Client: The target is PTS EIIB type-2 domain-containing protein, from bacteria: MKILAVCGSGLGSSFMLEMNVQQILGELGVSGIEVEHSDLSSATPDSADLFIAAKDIAEGMGHLGEVIVIESIIDMDGLRAKLKEVLAQKGLL
The starting minibinder is: SIEKFKDAFREFLEENFPDEEDIEELVREFEERVKNKGGDLTSDDYFIIRTDLIVEFLLRNGVTDKKDKRKILRLIQKEFLKFL

Computed backbone of the complex, before any changes:
């Protein structure tokens, strides 16, 4: 499984989101998930199995597939809760 | 407010970048992007703008190693969260 972290404005913030997702997966004890980052214009439906982005960016991602929508890229508690929910639904927790 | 976030950005740059011309350029670009975004900006908006500016600056100056970028991004996040 591959997760793509997307921010529309640049590669710095998308890389930060990737790093935060990887940190949380490590804390949850989840392995076997590849995490990468991209700007919105470079993302395609086959770039990943699952996308993660803040709400305003996610509104432009309807063509890409399943998107995890978060409220803030800097809110680690919110990101952790959302990832736990989605991974549990997928049987990966 | 813009002035609070601008002052915090300048302080971060002064601690981590020694060249005052680079600091003033980054602060000017920060103000420009904030103005261009318009409206009432969120903390995420300010964080995104400053993070992207720093990474773009590093790329312009030949810093492409992923390990170095990751280290700097962690410092940016840690400082910003402490400010909030």
């Amino acid at each position: 499984m591959k997760i793509l972290a997307v921010c529309g404005s640049g590669l710095g913030s998308s890389f930060m989101l990737e790093m935060n997702v990887q940190q949380i997966l490590g804390e949850l004890g989840v392995s076997g998930i590849e995490v990468e980052h991209s700007d919105l214009s470079s993302a395609t439906p086959d770039s990943a199995d699952l996308f993660i982005a803040a709400k305003d960016i996610a509104e432009g991602m309807g063509h890409l597939g399943e998107v995890i929508v978060i409220e803030s890229i800097i809110d680690m508690d919110g990101l952790r809760a959302k990832l736990k929910e989605v991974l549990a639904q997928k049987g990966l927790l | 407010s813009i002035e609070k976030f601008k002052d915090a950005f300048r302080e971060f740059l002064e601690e981590n970048f020694p060249d005052e011309e680079d600091i003033e350029e980054l602060v000017r670009e920060f103000e420009e992007r904030v103005k261009n975004k318009g409206g009432d900006l969120t903390s995420d908006d300010y964080f995104i703008i400053r993070t992207d500016l720093i990474v773009e600056f590093l790329l312009r100056n030949g810093v492409t190693d992923k390990k170095d970028k990751r280290k700097i991004l962690r410092l940016i996040q840690k400082e910003f969260l402490k400010f909030l």

Consultant: Every structure and binding outcome here is a computed prediction, not a measurement.

Client: For the first step, I'm considering K69I and L81F in the binder. Worth it?

Consultant: Probably, yes; a gain in binding is predicted. On helix 4, Lys69 only grazes target Phe15, and Leu81 only grazes target Ile74. Ile69 and Phe81 settle against those respective residues, plausibly improving the hydrophobic fit. Both carry forward into the current lead.

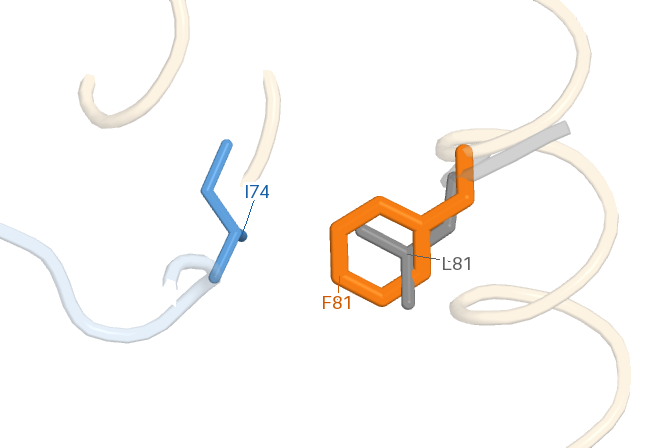
L81F beside target Ile74, with the old side chain gray, the new one orange and target residues blue. In every panel, a dashed line is a polar contact in that particular model; the text counts only contacts that most of the models share.

Client: Do D44A and F80T leave binding unchanged?

Consultant: No, predicted binding goes down. Asp44, on binder helix 3, hydrogen-bonds to target Ser72 and the backbone of target Ile73, which alanine's side chain cannot do. Thr80 also gives up Phe80's contact with target Ile74. Either loss could matter, and the current lead stays.

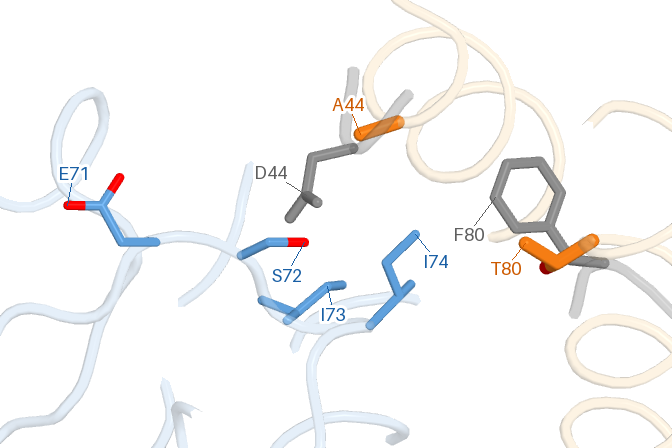
D44A and F80T with target Glu71, Ser72, Ile73 and Ile74.

Client: With T51N and R74E, does the binder hold on any differently?

Consultant: Yes, it is predicted to hold far less well, with no reliable bound arrangement to inspect. In the current lead, Thr51 touches target Gly12 and Arg74 lies against target Met19. A more polar amide and a shorter, acidic side chain may suit those nonpolar spots poorly. Neither is kept.

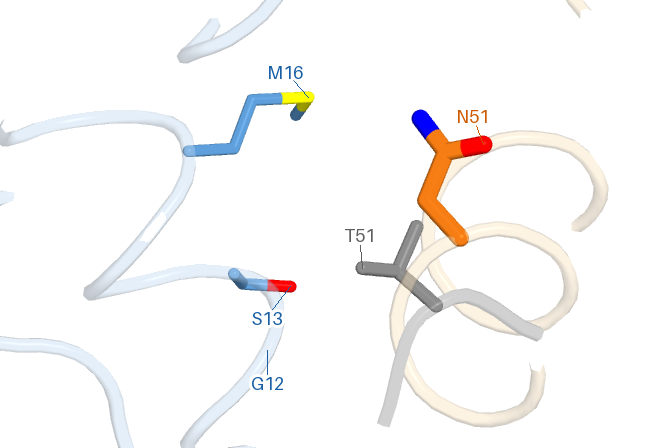
T51N with target Gly12, Ser13 and Met16.

Client: Could T51M and L73M weaken the interaction?

Consultant: Unlikely; they are predicted to strengthen it. Met51 reaches beyond target Gly12 to Ser13 and Met16. Binder Met73 keeps leucine's contacts with target Phe15, Met16 and Met19 and adds Gly12. Flexible, nonpolar methionines may mould well to the surface around that glycine. Binder Arg70 also gains a salt bridge to target Glu18, though Phe81 loses target Ile74. Both swaps join the current lead.

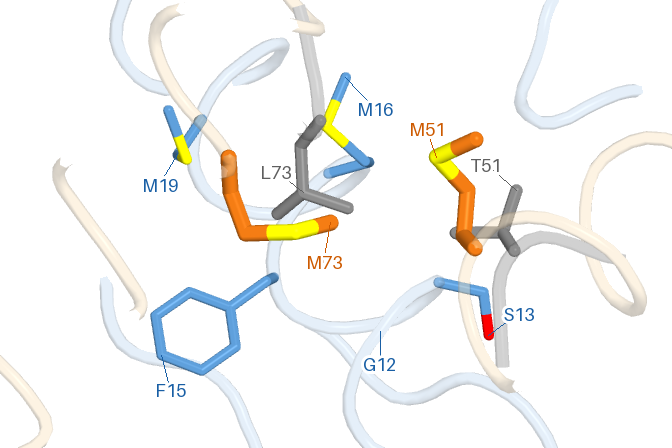
L73M and T51M with target Gly12, Ser13, Phe15, Met16 and Met19.

Client: Are M73F, R74T and Q77V worth making?

Consultant: Probably not; predicted binding falls sharply, and the complex cannot be modelled with confidence. All three original residues touch target Met19, and Gln77 hydrogen-bonds to its backbone and to target Asn20 and Gln23. Valine cannot supply those bonds, threonine has less reach, and a rigid ring may crowd position 73. The current lead stands.

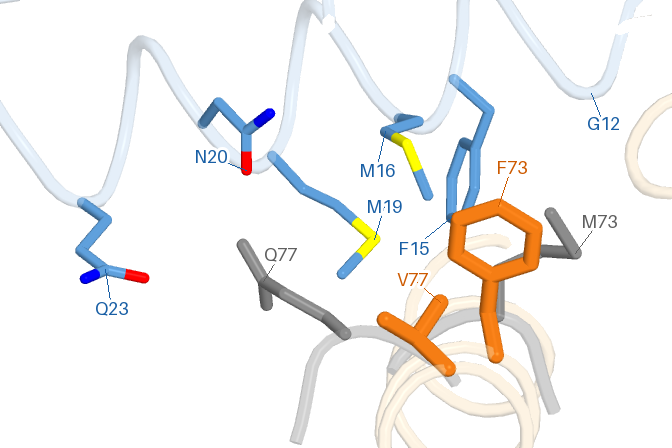
M73F and Q77V with target Gly12, Phe15, Met16, Met19, Asn20 and Gln23.

Client: Does binding stay the same with E21K and R50V?

Consultant: No, it is predicted to drop steeply, so both are discarded. Neither position, on helices 2 and 3, consistently touches the target before or after. Binder Asp44 and Phe47 lose contacts with target Ile73, so the effect may be indirect.

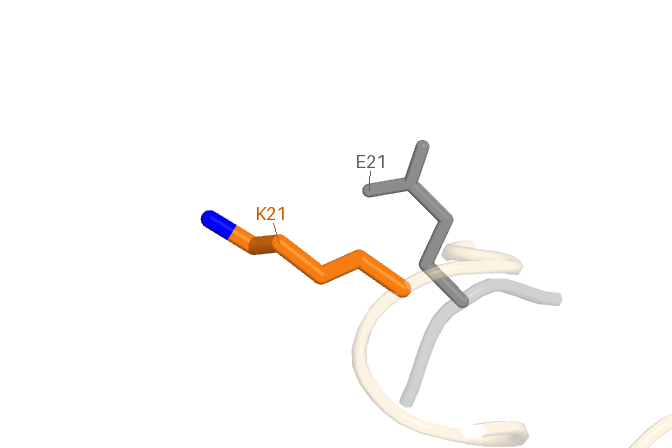
E21K, with no target residue near enough to draw.

Client: Would I48M, R70Q and I76E change the binder's grip?

Consultant: Yes, the predicted grip is far weaker, and its placement is uncertain. In the current lead, Ile48 meets target Ser13 and Ile73, Arg70 pairs with target Glu18, and Ile76 touches target Met16. Neutral glutamine cannot form that salt bridge, and Glu76 would bring charge to a hydrophobic contact. Blame can't be apportioned, and none is kept.

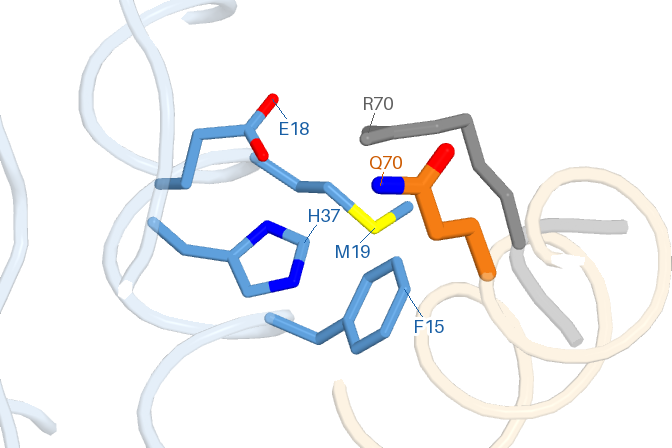
R70Q, laid onto the earlier design's pose, with target Phe15, Glu18, Met19 and His37.

Client: Might V34A, V55Y and I72Y weaken binding?

Consultant: Unlikely; stronger binding is predicted. On helix 3, Val55 touches only target Gly12, whereas tyrosine's broad ring also covers target Leu11 and Phe15. Positions 34 and 72 make no lasting target contact in either form. Tyr55 is thus the likeliest contributor, though it isn't tested alone. All three enter the current lead.

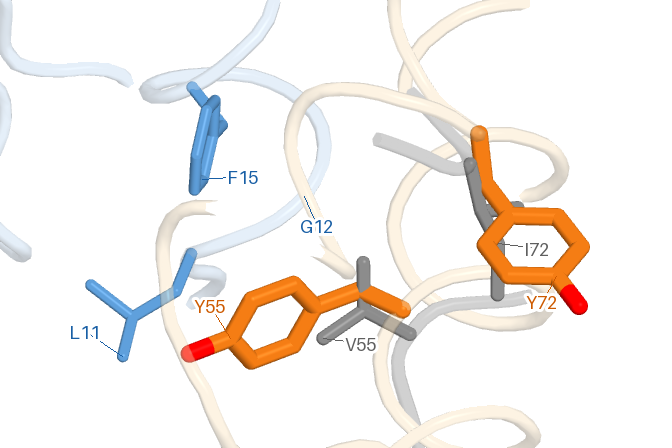
V55Y and I72Y with target Leu11, Gly12 and Phe15.

Client: What about P18I and V27G? Worth it?

Consultant: Probably not; a large fall in binding is predicted. Both sit away from the interface, yet binder Met51 loses target Gly12 and Ile76 loses target Met16. Glycine in helix 2, or removing a loop proline, might loosen the supporting fold. The current lead remains.

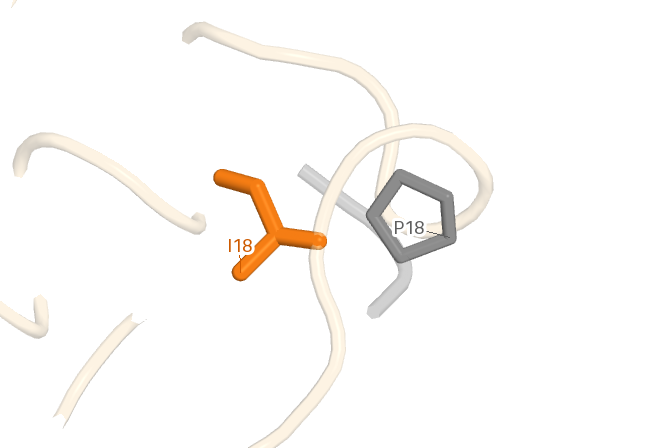
P18I, with the old binder laid onto the new pose and no target residue close enough to draw.

Client: Is binding unchanged if P18I comes with I54L instead?

Consultant: No, predicted binding declines, so these are dropped too. Neither position engages the target, but binder Phe80 loses target Ile74 and Met76, and Arg70 loses target Met19. P18I is common to both setbacks, though the contacts don't reveal whether it is responsible.

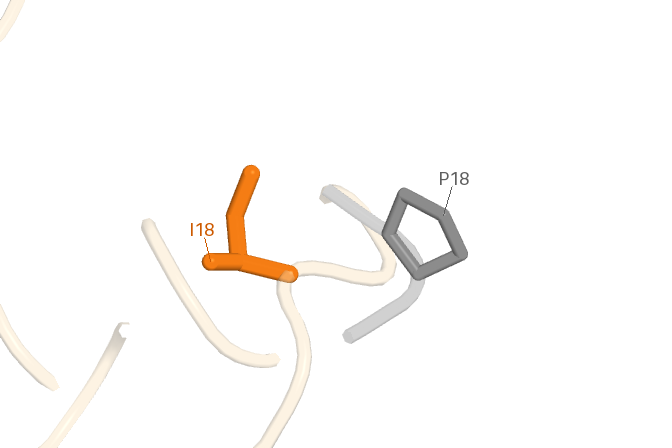
P18I, with no target residue within drawing range.

Client: Does the binder hold differently with I23V, R70G and R74K?

Consultant: Yes, it is expected to lose much of its hold. Gly70 forfeits the salt bridge to target Glu18 and scarcely reaches target Phe15 or Met19. Lys74 keeps its charge but only brushes that methionine, while position 23 stays off the interface. Binder Lys66 picks up target Glu18, apparently without compensating. We keep the current lead.

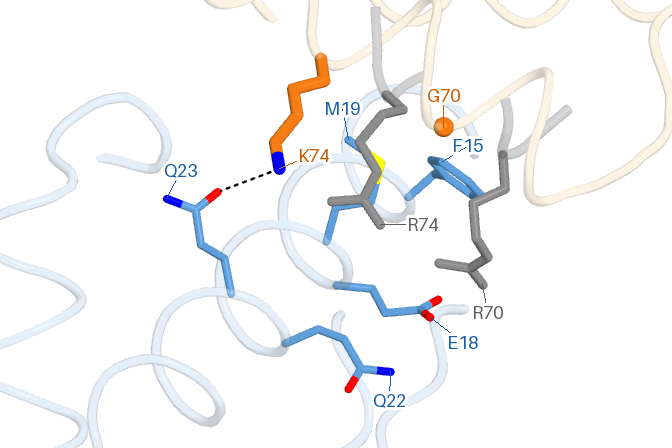
R70G and R74K with target Phe15, Glu18, Met19, Gln22 and Gln23.

Client: Could D44N and Q77R weaken the interaction?

Consultant: Yes, a much weaker one is predicted. Asn44 still hydrogen-bonds to target Ser72 but loses the backbone of target Ile73, perhaps because an amide accepts hydrogen bonds less strongly than a carboxylate. Arg77 retains target Asn20 and Gln23 but loses Met19, backbone bond included. Neither carries forward.

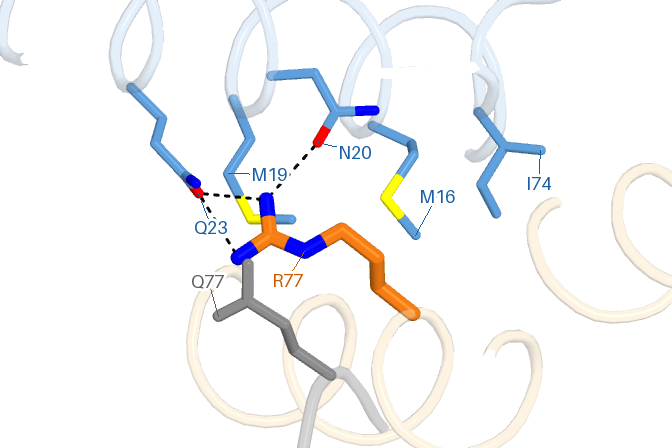
Q77R, with the old binder laid onto the new pose, beside target Met16, Met19, Asn20, Gln23 and Ile74.

Client: Would F12E, G39P and R70G pay off?

Consultant: Probably not; predicted binding falls a long way. Gly70 again surrenders target Glu18 and most of its contact with Phe15 and Met19. Binder positions 12 and 39, in helix 1 and a loop, don't meet the target but could disturb the fold. The current lead is unchanged.

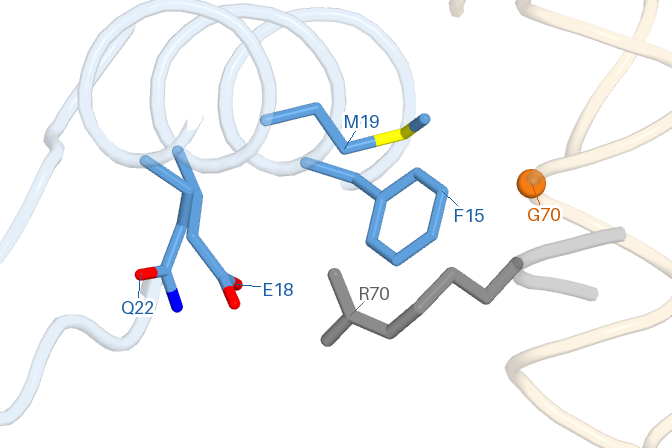
R70G with target Phe15, Glu18, Met19 and Gln22.

Client: Do I48T, R70G and F83L leave binding as it is?

Consultant: No, it goes far down in the prediction, so all are set aside. Smaller, polar Thr48 keeps target Ser13 but loses target Ile73, and position 83 has no stable partner either way. Gly70 loses the same contacts as before. That recurrence suggests arginine matters, although R70G never appears alone.

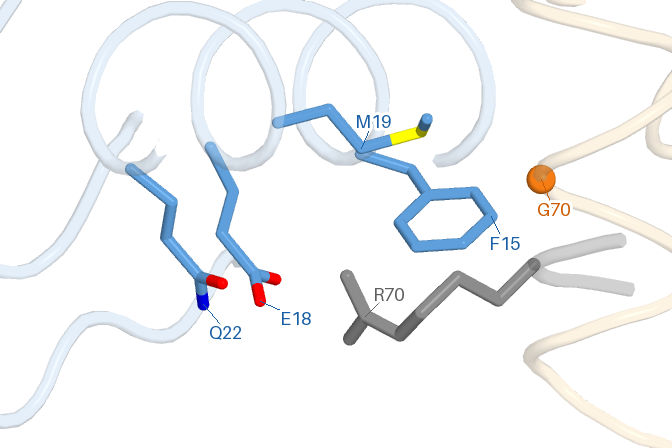
R70G near target Phe15, Glu18, Met19 and Gln22.

Client: If we swap in F47I and I69L, does the hold change?

Consultant: Yes, the modelled hold is much poorer. Phe47, on helix 3, spans target Met16, Ile73 and Ile74, while isoleucine misses target Ile73. Leu69 still touches target Phe15, which makes the missing ring the likelier cause. The current lead stays.

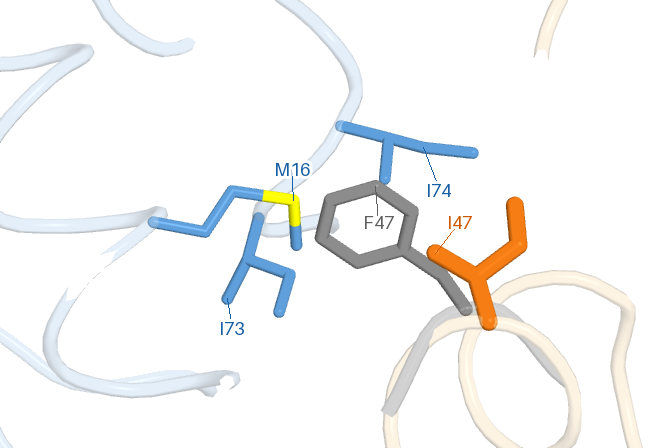
F47I with target Met16, Ile73 and Ile74.

Client: Could M73I and Q77T weaken binding?

Consultant: Yes, they are predicted to weaken it greatly, and neither is kept. Isoleucine at binder position 73 no longer reaches target Gly12. Thr77, seemingly too short, loses glutamine's hydrogen bonds to target Met19, Asn20 and Gln23 and only skims Met16.

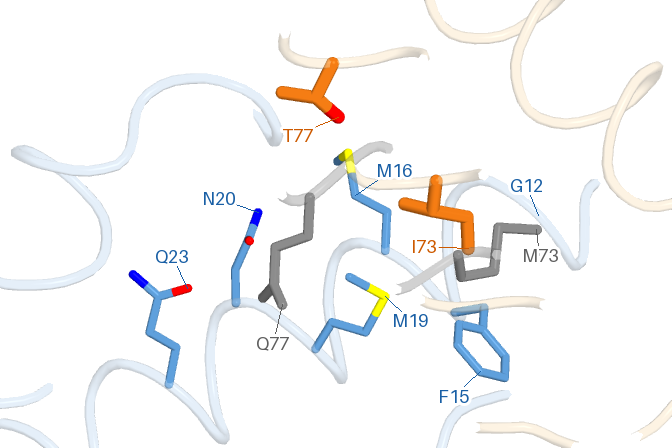
M73I and Q77T with target Gly12, Phe15, Met16, Met19, Asn20 and Gln23.

Client: Which design comes out best overall?

Consultant: The current lead, carrying V34A, T51M, V55Y, K69I, I72Y, L73M and L81F. It has a confidently modelled interface and far better predicted binding than the start.
Its sequence is: SIEKFKDAFREFLEENFPDEEDIEELVREFEERAKNKGGDLTSDDYFIIRMDLIYEFLLRNGVTDKKDIRKYMRLIQKEFFKFL

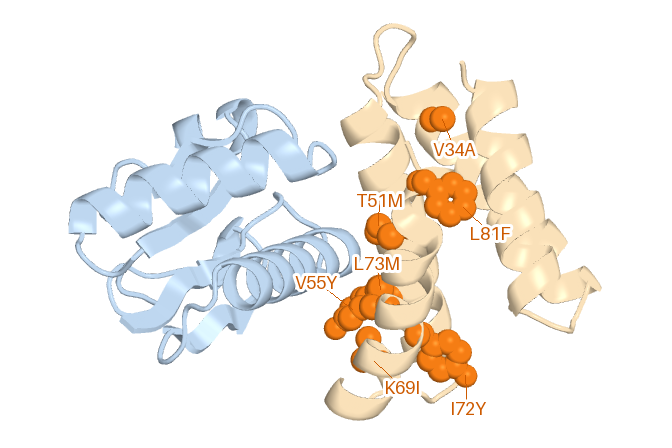
The final complex, with the target pale blue, the binder pale orange and side chains that differ from the start as orange spheres.

Client: So what does this target want from a binder?

Consultant: The predictions favor broad nonpolar coverage from binder helices 3 and 4. Met51, Tyr55, Ile69 and Met73 cover the target's surface from Leu11 to Met19, while Phe47, Ile48 and Phe80 meet target Ile73 or Ile74.

Around that, they favor well-placed polar groups: Asp44 for target Ser72 and the Ile73 backbone, Arg70 for target Glu18, and Gln77 for target Asn20, Gln23 and the Met19 backbone. Arg74's long side chain rests on target Met19. Binder Asp52 hydrogen-bonds to target Gly12 and Ser13, but is never varied.

They argue against shortening these side chains, adding charge at hydrophobic contacts, or assuming that similar residues and distant positions are safe to swap. Since the swaps all come in groups, each single-position preference remains an inference.